# Antibody Fv variants against HspR

The target was the putative heat shock protein HspR from the Terrabacteria group: MNRPAATEPWFSIGVVARMVNLHPQTLRLYERVGLIAPARSPGNVRLYSESDVERLHKICRLTDELGVNLAAVEVIMRLTDTIEQLQREIETMKAMCEEWKRPGRSGEVTPNTGEEAQ

The starting Fv (H: and L: mark its heavy and light chains, target residues have no prefix, and each chain is numbered sequentially): VH: QVQLQQSGPRLVRPSQTLSLTCAISGDSVSSIKAAWSWIRQSPSRGLEWLGRTQYRSNWINDYAVSVKSRITVNPDTSRNQFTLQLNSVTPEDTALYYCARIYFKFDDGNIDTSFYWGQGTLVTVSS VL: QSALTQPASVSGSPGQSITISCTGTSSDGEELDFVNWYQQHPDKAPKVLLYEVSKRASGVSSRFSGSKSGNTASLTISGLQAEDQADYHCSSDSDTENEVFGGGTKLTVL

Predicted structure:
């Protein structure tokens, strides 16, 4: 049986609450205010991924170990999300540059990546 | 001060698609502190939450089980609005439809929540 | 019908206190942690009075208070006034829905 991808949602709220040492009520609050966004099954049951658990651990470290108030946690998590998005965009641009350098593609129209097809 | 302006047809025929628009002023549909919802009210079923859109790093949509197969809620940042699309309507979809904003203000260790509902649009589904 | 049970109607005289109940169908009571209360006058949109069981929305009179015991949430209106005559709805978060509503309670001020 293959292990689910880190983004694959499979943990129930009760399991996650125990994993991160939070009350399920706190997890629902974090969802309502947008700090986490668990997936929903076809029957709308909340399902958390390993990435969600890692995000919760980061939130807990900021609140519990570093004493960061929740307002500042929101800003930190938003900035972190932006940094991760920009890093992914950079990796995409690097991949496009490598495609343009491949033998047989130099100096010609290469509609390989969607960003170049724009 | 936030305001929500609802628009859309008031009569829809069975099997057609119901489309409603909620235009926002005083806030952005992409505000990370807000969630944007559609709720309806009918005499037979009372108040019924239908769906929600909200922005974090990406757009996140959630829908009620009862309409999940037929509903789409779309944000539109260029027009600063969000829409409800409900496919394959029947007379049971006749209701007063509301759009709403739920806003979360982080206040020094607490989270204050505010709510704003539009005035509603009565939509009748009939032949 | 609705997952939350409210009485169909309640009445009281000016100056009295009244309580409207909202009972979940879950046997453990945990599903009532994010209870909202709404006031709705005829031909008006619902207005949030209370959220998270007992927190008053901005501008809401302290005459409105909320509590929870087990699987039942309660809205209490003290010092009843004529303008309190309205429909009152409760709602809660559930495992499968962002919000589920009770059937509503019509409050009559005598």
């Amino acid at each position: 049986m293959n292990r689910p991808a880190a983004t694959e949602p499979w943990f129930s709220i009760g399991v996650v609450a125990r994993m991160v040492n939070l009350h399920p009520q706190t997890l629902r609050l974090y969802e309502r205010v947008g700090l986490i966004a668990p997936a929903r099954s076809p029957g709308n049951v909340r399902l958390y991924s390993e990435s969600d658990v890692e995000r919760l651990h980061k939130i807990c470290r900021l609140t519990d170990e570093l004493g960061v108030n929740l307002a500042a946690v929101e800003v930190i998590m938003r900035l972190t999300d932006t940094i991760e998005q920009l890093q992914r965009e950079i990796e995409t641009m690097k991949a496009m540059c490598e495609e343009w350098k491949r033998p047989g593609r130099s100096g010609e129209v290469t509609p390989n990546t969607g960003e170049e097809a724009q | 001060q936030v305001q929500l302006q609802q628009s859309g047809p008031r009569l829809v025929r069975p099997s057609q698609t119901l489309s409603l628009t909620c235009a926002i002023s005083g806030d952005s549909v992409s505000s990370i502190k807000a969630a944007w919802s559609w709720i309806r009210q009918s005499p037979s079923r009372g108040l019924e939450w239908l769906g929600r859109t909200q922005y974090r790093s990406n757009w996140i949509n959630d829908y009620a089980v009862s309409v999940k197969s037929r509903i789409t809620v779309n944000p539109d940042t260029s027009r600063n609005q969000f829409t409800l699309q409900l496919n394959s309507v029947t007379p049971e979809d006749t209701a007063l439809y509301y759009c709403a904003r739920i806003y979360f203000k982080f206040d020094d260790g607490n989270i204050d929540t505010s709510f704003y509902w539009g005035q509603g649009t009565l939509v009748t589904v009939s032949s | 019908q609705s997952a939350l049970t409210q009485p169909a109607s309640v009445s009281g005289s000016p100056g009295q206190s009244i309580t409207i109940s909202c009972t979940g169908t879950s046997s453990d009571g945990e599903e009532l942690d994010f209870v909202n209360w709404y006031q709705q006058h005829p031909d008006k949109a619902p207005k949030v009075l209370l959220y998270e069981v007992s927190k008053r929305a901005s501008g809401v009179s302290s005459r409105f208070s909320g509590s929870k015991s087990g699987n039942t949430a309660s809205l209490t209106i003290s010092g009843l006034q004529a303008e309190d005559q309205a429909d009152y709805h409760c709602s809660s978060d559930s495992d499968t829905e962002n919000e589920v509503f009770g059937g509503g309670t019509k409050l009559t001020v005598l």

All structures and outcomes here were predicted computationally, and none was tested in the laboratory.

Step 1. H:R56S and L:E31D were made together on the starting design, the first incumbent. H:R56 in CDR-H2 had rested against G34, and L:E31 in CDR-L1 had grazed R28. The variant scored below the incumbent and was dropped. It could not be placed reliably on the target, and the effects of the two shorter side chains could not be separated.

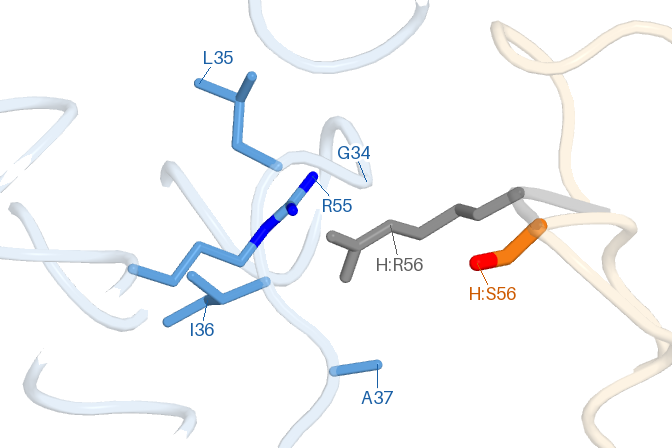
H:R56S beside target G34, L35, I36 and A37, with the old side chain in gray, the new one in orange and target residues in blue. The close-ups each come from a single predicted structure, whose polar contacts are dashed; some don't hold up in repeat predictions, and the text doesn't count them.

Step 2. H:D108G removed an acidic side chain from CDR-H3, where the aspartate had only brushed N69. This design scored below the incumbent, which stayed in place. No dependable binding pose emerged, and so faint an original contact did not explain the decline.

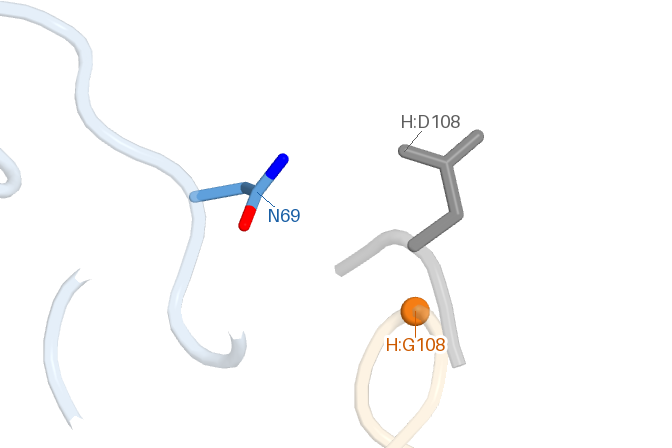
H:D108G near target N69.

Step 3. H:R56S was paired with L:S94N in CDR-L3. The arginine had lain against G34, while the serine had used its backbone to hydrogen bond with R46. The pair scored far below the incumbent and was discarded. Its position on the target was uncertain. The fall was steeper than in step 1, which suggested that L:S94N was less well tolerated than L:E31D alongside H:R56S.

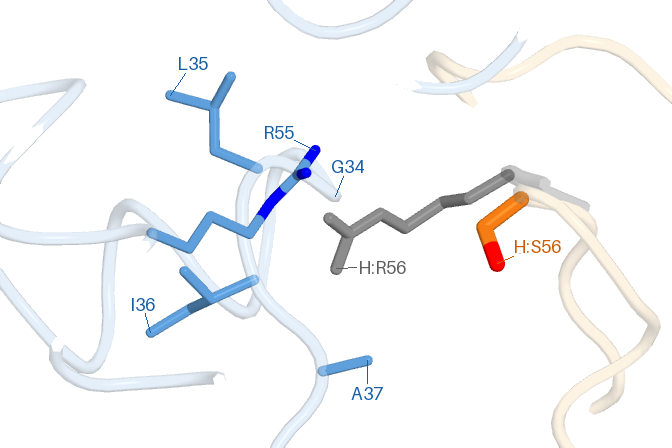
H:R56S with target residues G34 to A37 and R55.

Step 4. L:N98L replaced a polar amide in CDR-L3 with a hydrophobic side chain of similar size. The asparagine had made no consistent contact with the target. The swap scored above the incumbent and was carried forward. The leucine just reached E31, R40 and R46. Elsewhere, H:R52 gained a hydrogen bond to the backbone of R32, and L:D93 gained a salt bridge with R28. The benefit may therefore have been indirect, with leucine settling the surrounding loops into positions that suited these polar contacts.

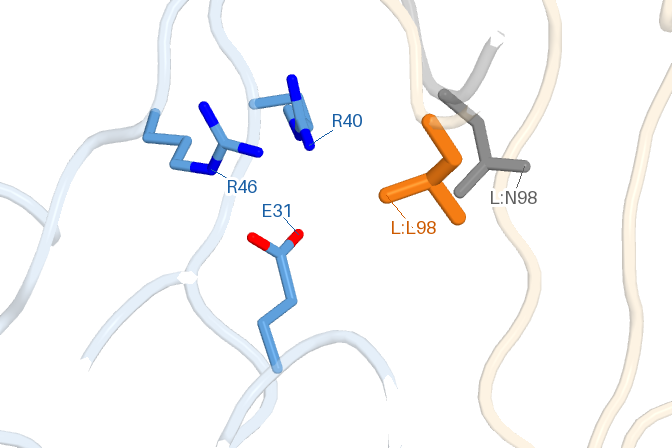
L:N98L near target E31, R40 and R46.

Step 5. H:D108G was made on the design carrying L:N98L, in which the aspartate had no stable target contact. Scoring above the incumbent, the variant took its place. The glycine formed a backbone-to-backbone hydrogen bond with A71, and L:D33 gained packing and a salt bridge with R28. Glycine's small size and flexibility probably let the loop approach the target's main chain. Since the same swap had lost in step 2, its value appeared to depend on the interface formed with L:N98L.

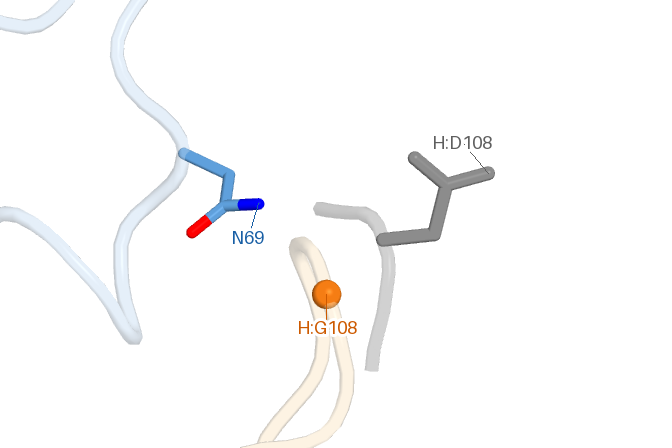
H:D108G shown with target N69.

Step 6. H:R56S was tried alone. In the incumbent, the arginine lay against G34 and hydrogen bonded to the backbone of V33. The result scored far below the incumbent, so arginine was retained. The serine variant had no well-defined pose. Serine was probably too short to supply either the packing or the hydrogen bond, a shortfall that could also have contributed in steps 1 and 3.

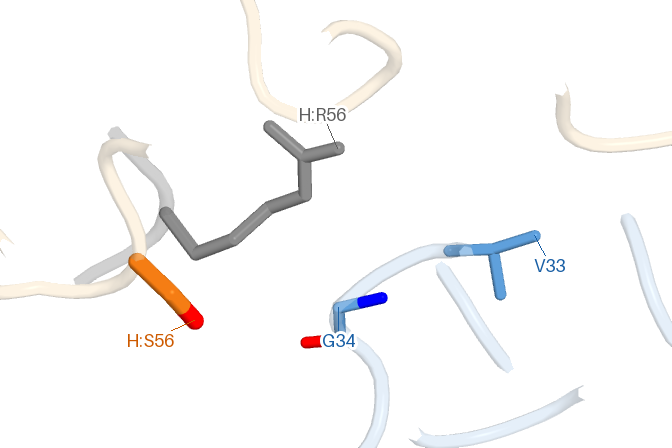
H:R56S beside target V33 and G34.

Step 7. H:Q54L changed a CDR-H2 glutamine that had lightly touched E31, V33 and G34. It scored above the incumbent and joined the retained swaps. The leucine made only glancing contact with V33 and G34. However, H:R52 now packed against R32 and the backbone of L:T96 hydrogen bonded to R40, while L:D33 lost its packing against R28. A nonpolar side chain plausibly suited the valine and glycine surface better than an amide did, and it may have helped position the nearby H:R52.

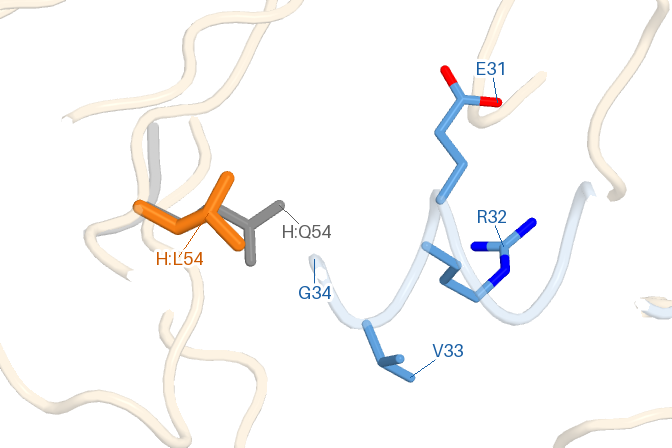
H:Q54L alongside target E31, R32, V33 and G34.

Step 8. H:R56T was combined with L:D33E in CDR-L1. The arginine had engaged the V33 backbone and G34, and the aspartate had sat against Q25. This combination scored far below the incumbent and was set aside. The Fv adopted a different pose, with H:T56 skimming L70 and L:E33 meeting R18 through packing, a salt bridge and a hydrogen bond from its own backbone. These new contacts apparently did not make up for leaving the earlier arrangement. Loss of the arginine was a plausible cause given step 6, although L:D33E could have contributed.

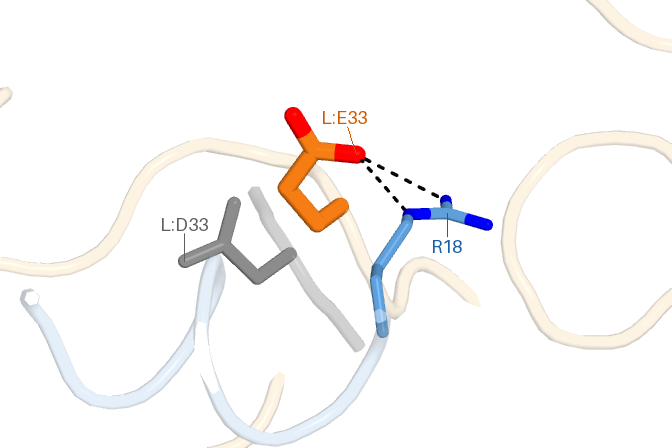
L:D33E beside target R18.

Step 9. H:I32Y in CDR-H1 and H:G109N in CDR-H3 were introduced together. The isoleucine had packed against R78, and the glycine had been in marginal contact with N69. The variant scored above the incumbent, and both swaps were kept. H:Y32 stayed against R78, while H:N109 packed against N69 and hydrogen bonded to the backbone of L70. A hydrogen bond from H:S57 to D81 was lost. The asparagine's added contacts offered a possible explanation, since an amide can pair with exposed main chain, but neither swap was tested alone.

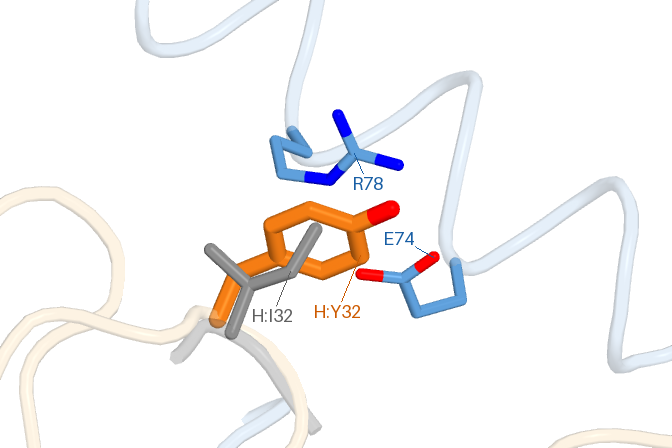
H:I32Y near target E74 and R78.

Step 10. L:E31F put an aromatic ring in place of a CDR-L1 glutamate that by then only grazed Q25. It scored about level with the incumbent and was not adopted. The phenylalanine brushed Q25 and R28 without packing firmly against either. This position seemed too peripheral for its charge or bulk to matter much.

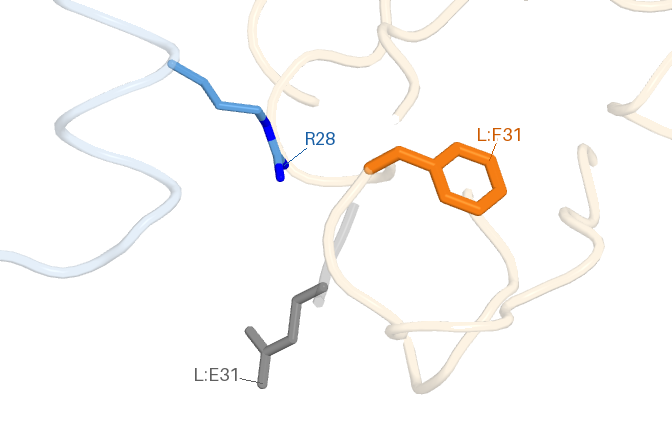
L:E31F near target R28.

Step 11. L:F34Y added a hydroxyl to a CDR-L1 ring that had nestled against Q25, L29 and R32. The two designs scored about the same, and the incumbent remained. Tyrosine kept only the packing against R32, and the backbone of L:D95 lost its hydrogen bond to R40. The ring's contact with R32 may have been the part that mattered most, though the contacts did not show why the losses cost so little.

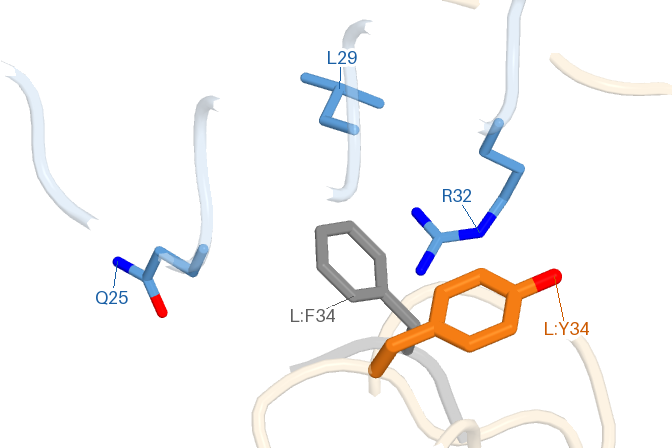
L:F34Y with target Q25, L29 and R32.

Step 12. L:D95K reversed a charge in CDR-L3. The aspartate had formed a salt bridge with R28, and its backbone had hydrogen bonded to R40 and R46. The variant scored roughly on a par with the incumbent and was not carried forward. Lysine lost the salt bridge but preserved the backbone bonds. Meanwhile, L:D33 picked up packing and a salt bridge with R28, and the backbone of L:E30 hydrogen bonded to that arginine. CDR-L1 thus appeared to compensate, which could explain why a positive charge was tolerated beside such a basic patch.

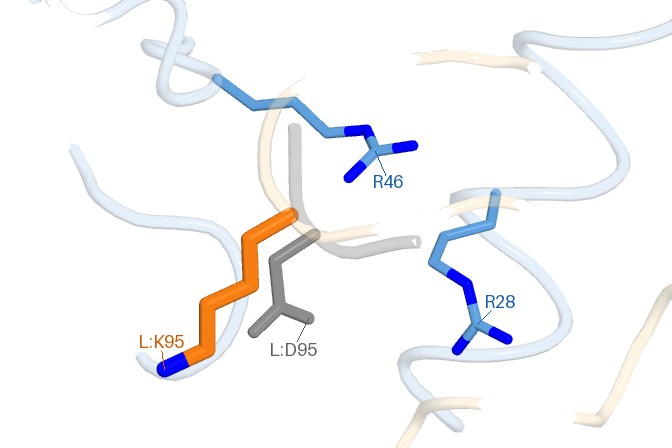
L:D95K near target R28 and R46.

Step 13. H:R52H altered a CDR-H2 arginine that had packed against R32 and hydrogen bonded to the backbone of E31 and R32. Histidine scored far below the incumbent and was rejected. It made no lasting target contact, and the pose shifted. Also lost were the hydrogen bond from H:K68 to the S41 backbone, the packing of H:F104 against R32 and the salt bridge between L:D95 and R28. The shorter ring probably could not reach the backbone carbonyls, and the widespread losses suggested that arginine had helped orient the whole Fv.

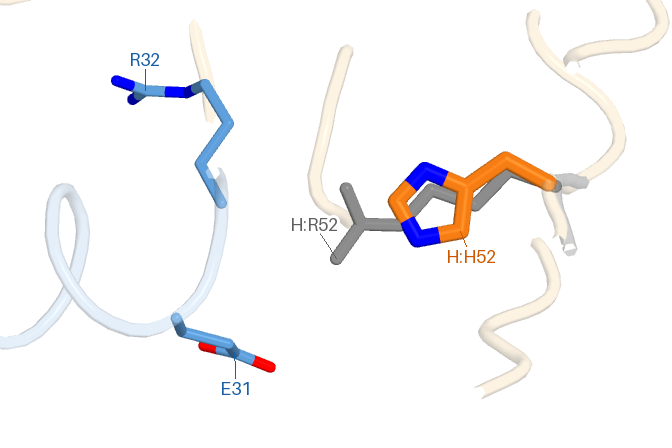
H:R52H beside target E31 and R32.

Step 14. H:R52D placed an acidic residue at the same position, where arginine had contacted R32 and the E31 backbone. The variant scored far below the incumbent, which was left unchanged. No trustworthy pose was obtained. Aspartate lacked arginine's reach and hydrogen bond donors, and its charge may also have been unwelcome near E31. Together with step 13, this pointed to a need for a long donor side chain.

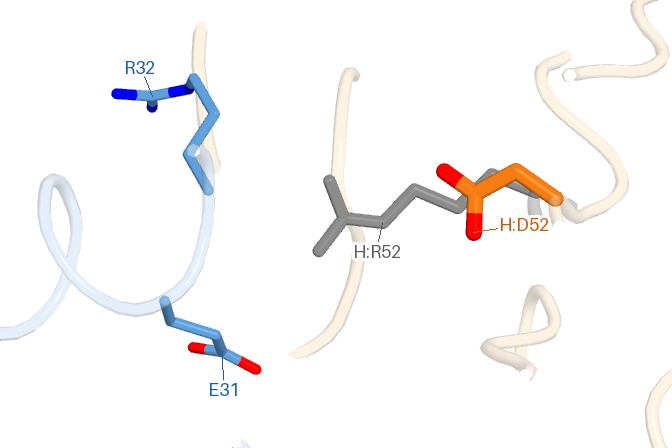
H:R52D beside target E31 and R32.

Step 15. H:Y32I restored the starting residue in CDR-H1, and H:I111V trimmed a side chain in CDR-H3. The tyrosine had leaned on R78, and H:I111 had packed among L29, V33 and L70. The pair scored about even with the incumbent, and neither swap was kept. H:I32 still met R78, H:V111 packed only against V33, and H:S57 regained its hydrogen bond to D81. Both positions seemed to accept a smaller hydrophobic residue, although opposing effects could have cancelled.

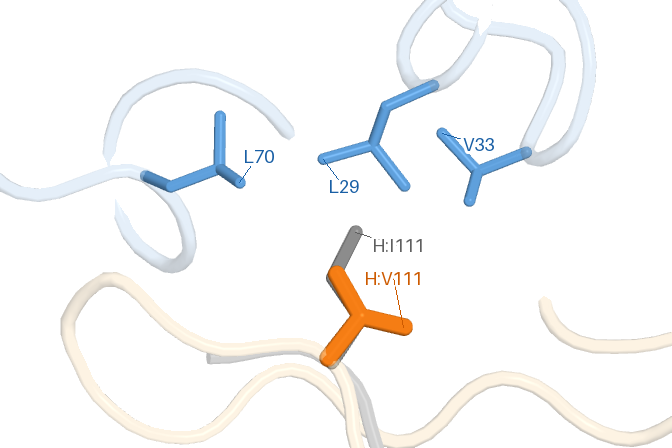
H:I111V with target L29, V33 and L70.

The best design was the incumbent from step 9, which carried H:I32Y, H:Q54L, H:D108G, H:G109N and L:N98L. It scored far above the start, and its interface was predicted with confidence.

Its sequence was: VH: QVQLQQSGPRLVRPSQTLSLTCAISGDSVSSYKAAWSWIRQSPSRGLEWLGRTLYRSNWINDYAVSVKSRITVNPDTSRNQFTLQLNSVTPEDTALYYCARIYFKFDGNNIDTSFYWGQGTLVTVSS VL: QSALTQPASVSGSPGQSITISCTGTSSDGEELDFVNWYQQHPDKAPKVLLYEVSKRASGVSSRFSGSKSGNTASLTISGLQAEDQADYHCSSDSDTELEVFGGGTKLTVL

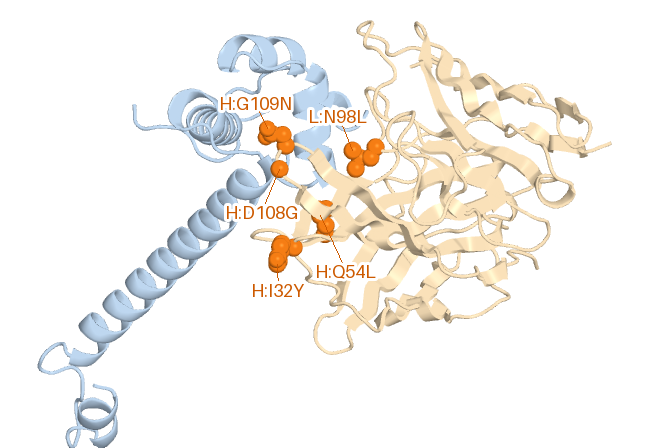
The whole final complex, with the target in pale blue, the binder in pale orange and side chains that differ from the start as orange spheres.

Against HspR, the predictions most clearly favored the long hydrogen bond donors H:R52 and H:R56, which reached the target backbone from E31 to V33. Nearby, the aromatic and aliphatic side chains of H:F104, H:F106 and H:I111 covered the hydrophobic surface around L29, V33, L70 and A71, though the two phenylalanines were never varied. In the light chain, a ring at L:F34 lay against R32, acidic L:D93 and L:D95 met R28, and the CDR-L3 backbone engaged R40, N44 and R46.

The predictions also favored the leucines H:L54 and L:L98 at the margins of contact and, once L:L98 was present, the small H:G108 next to the L70 and A71 backbone. Aromatic H:Y32 and polar H:N109 were favored as a pair, while L:E31F, L:F34Y and L:D95K made little difference. The changes to avoid for predicted binding were shorter side chains in place of H:R52 or H:R56, since every variant carrying one scored below its incumbent and had an altered or uncertain pose.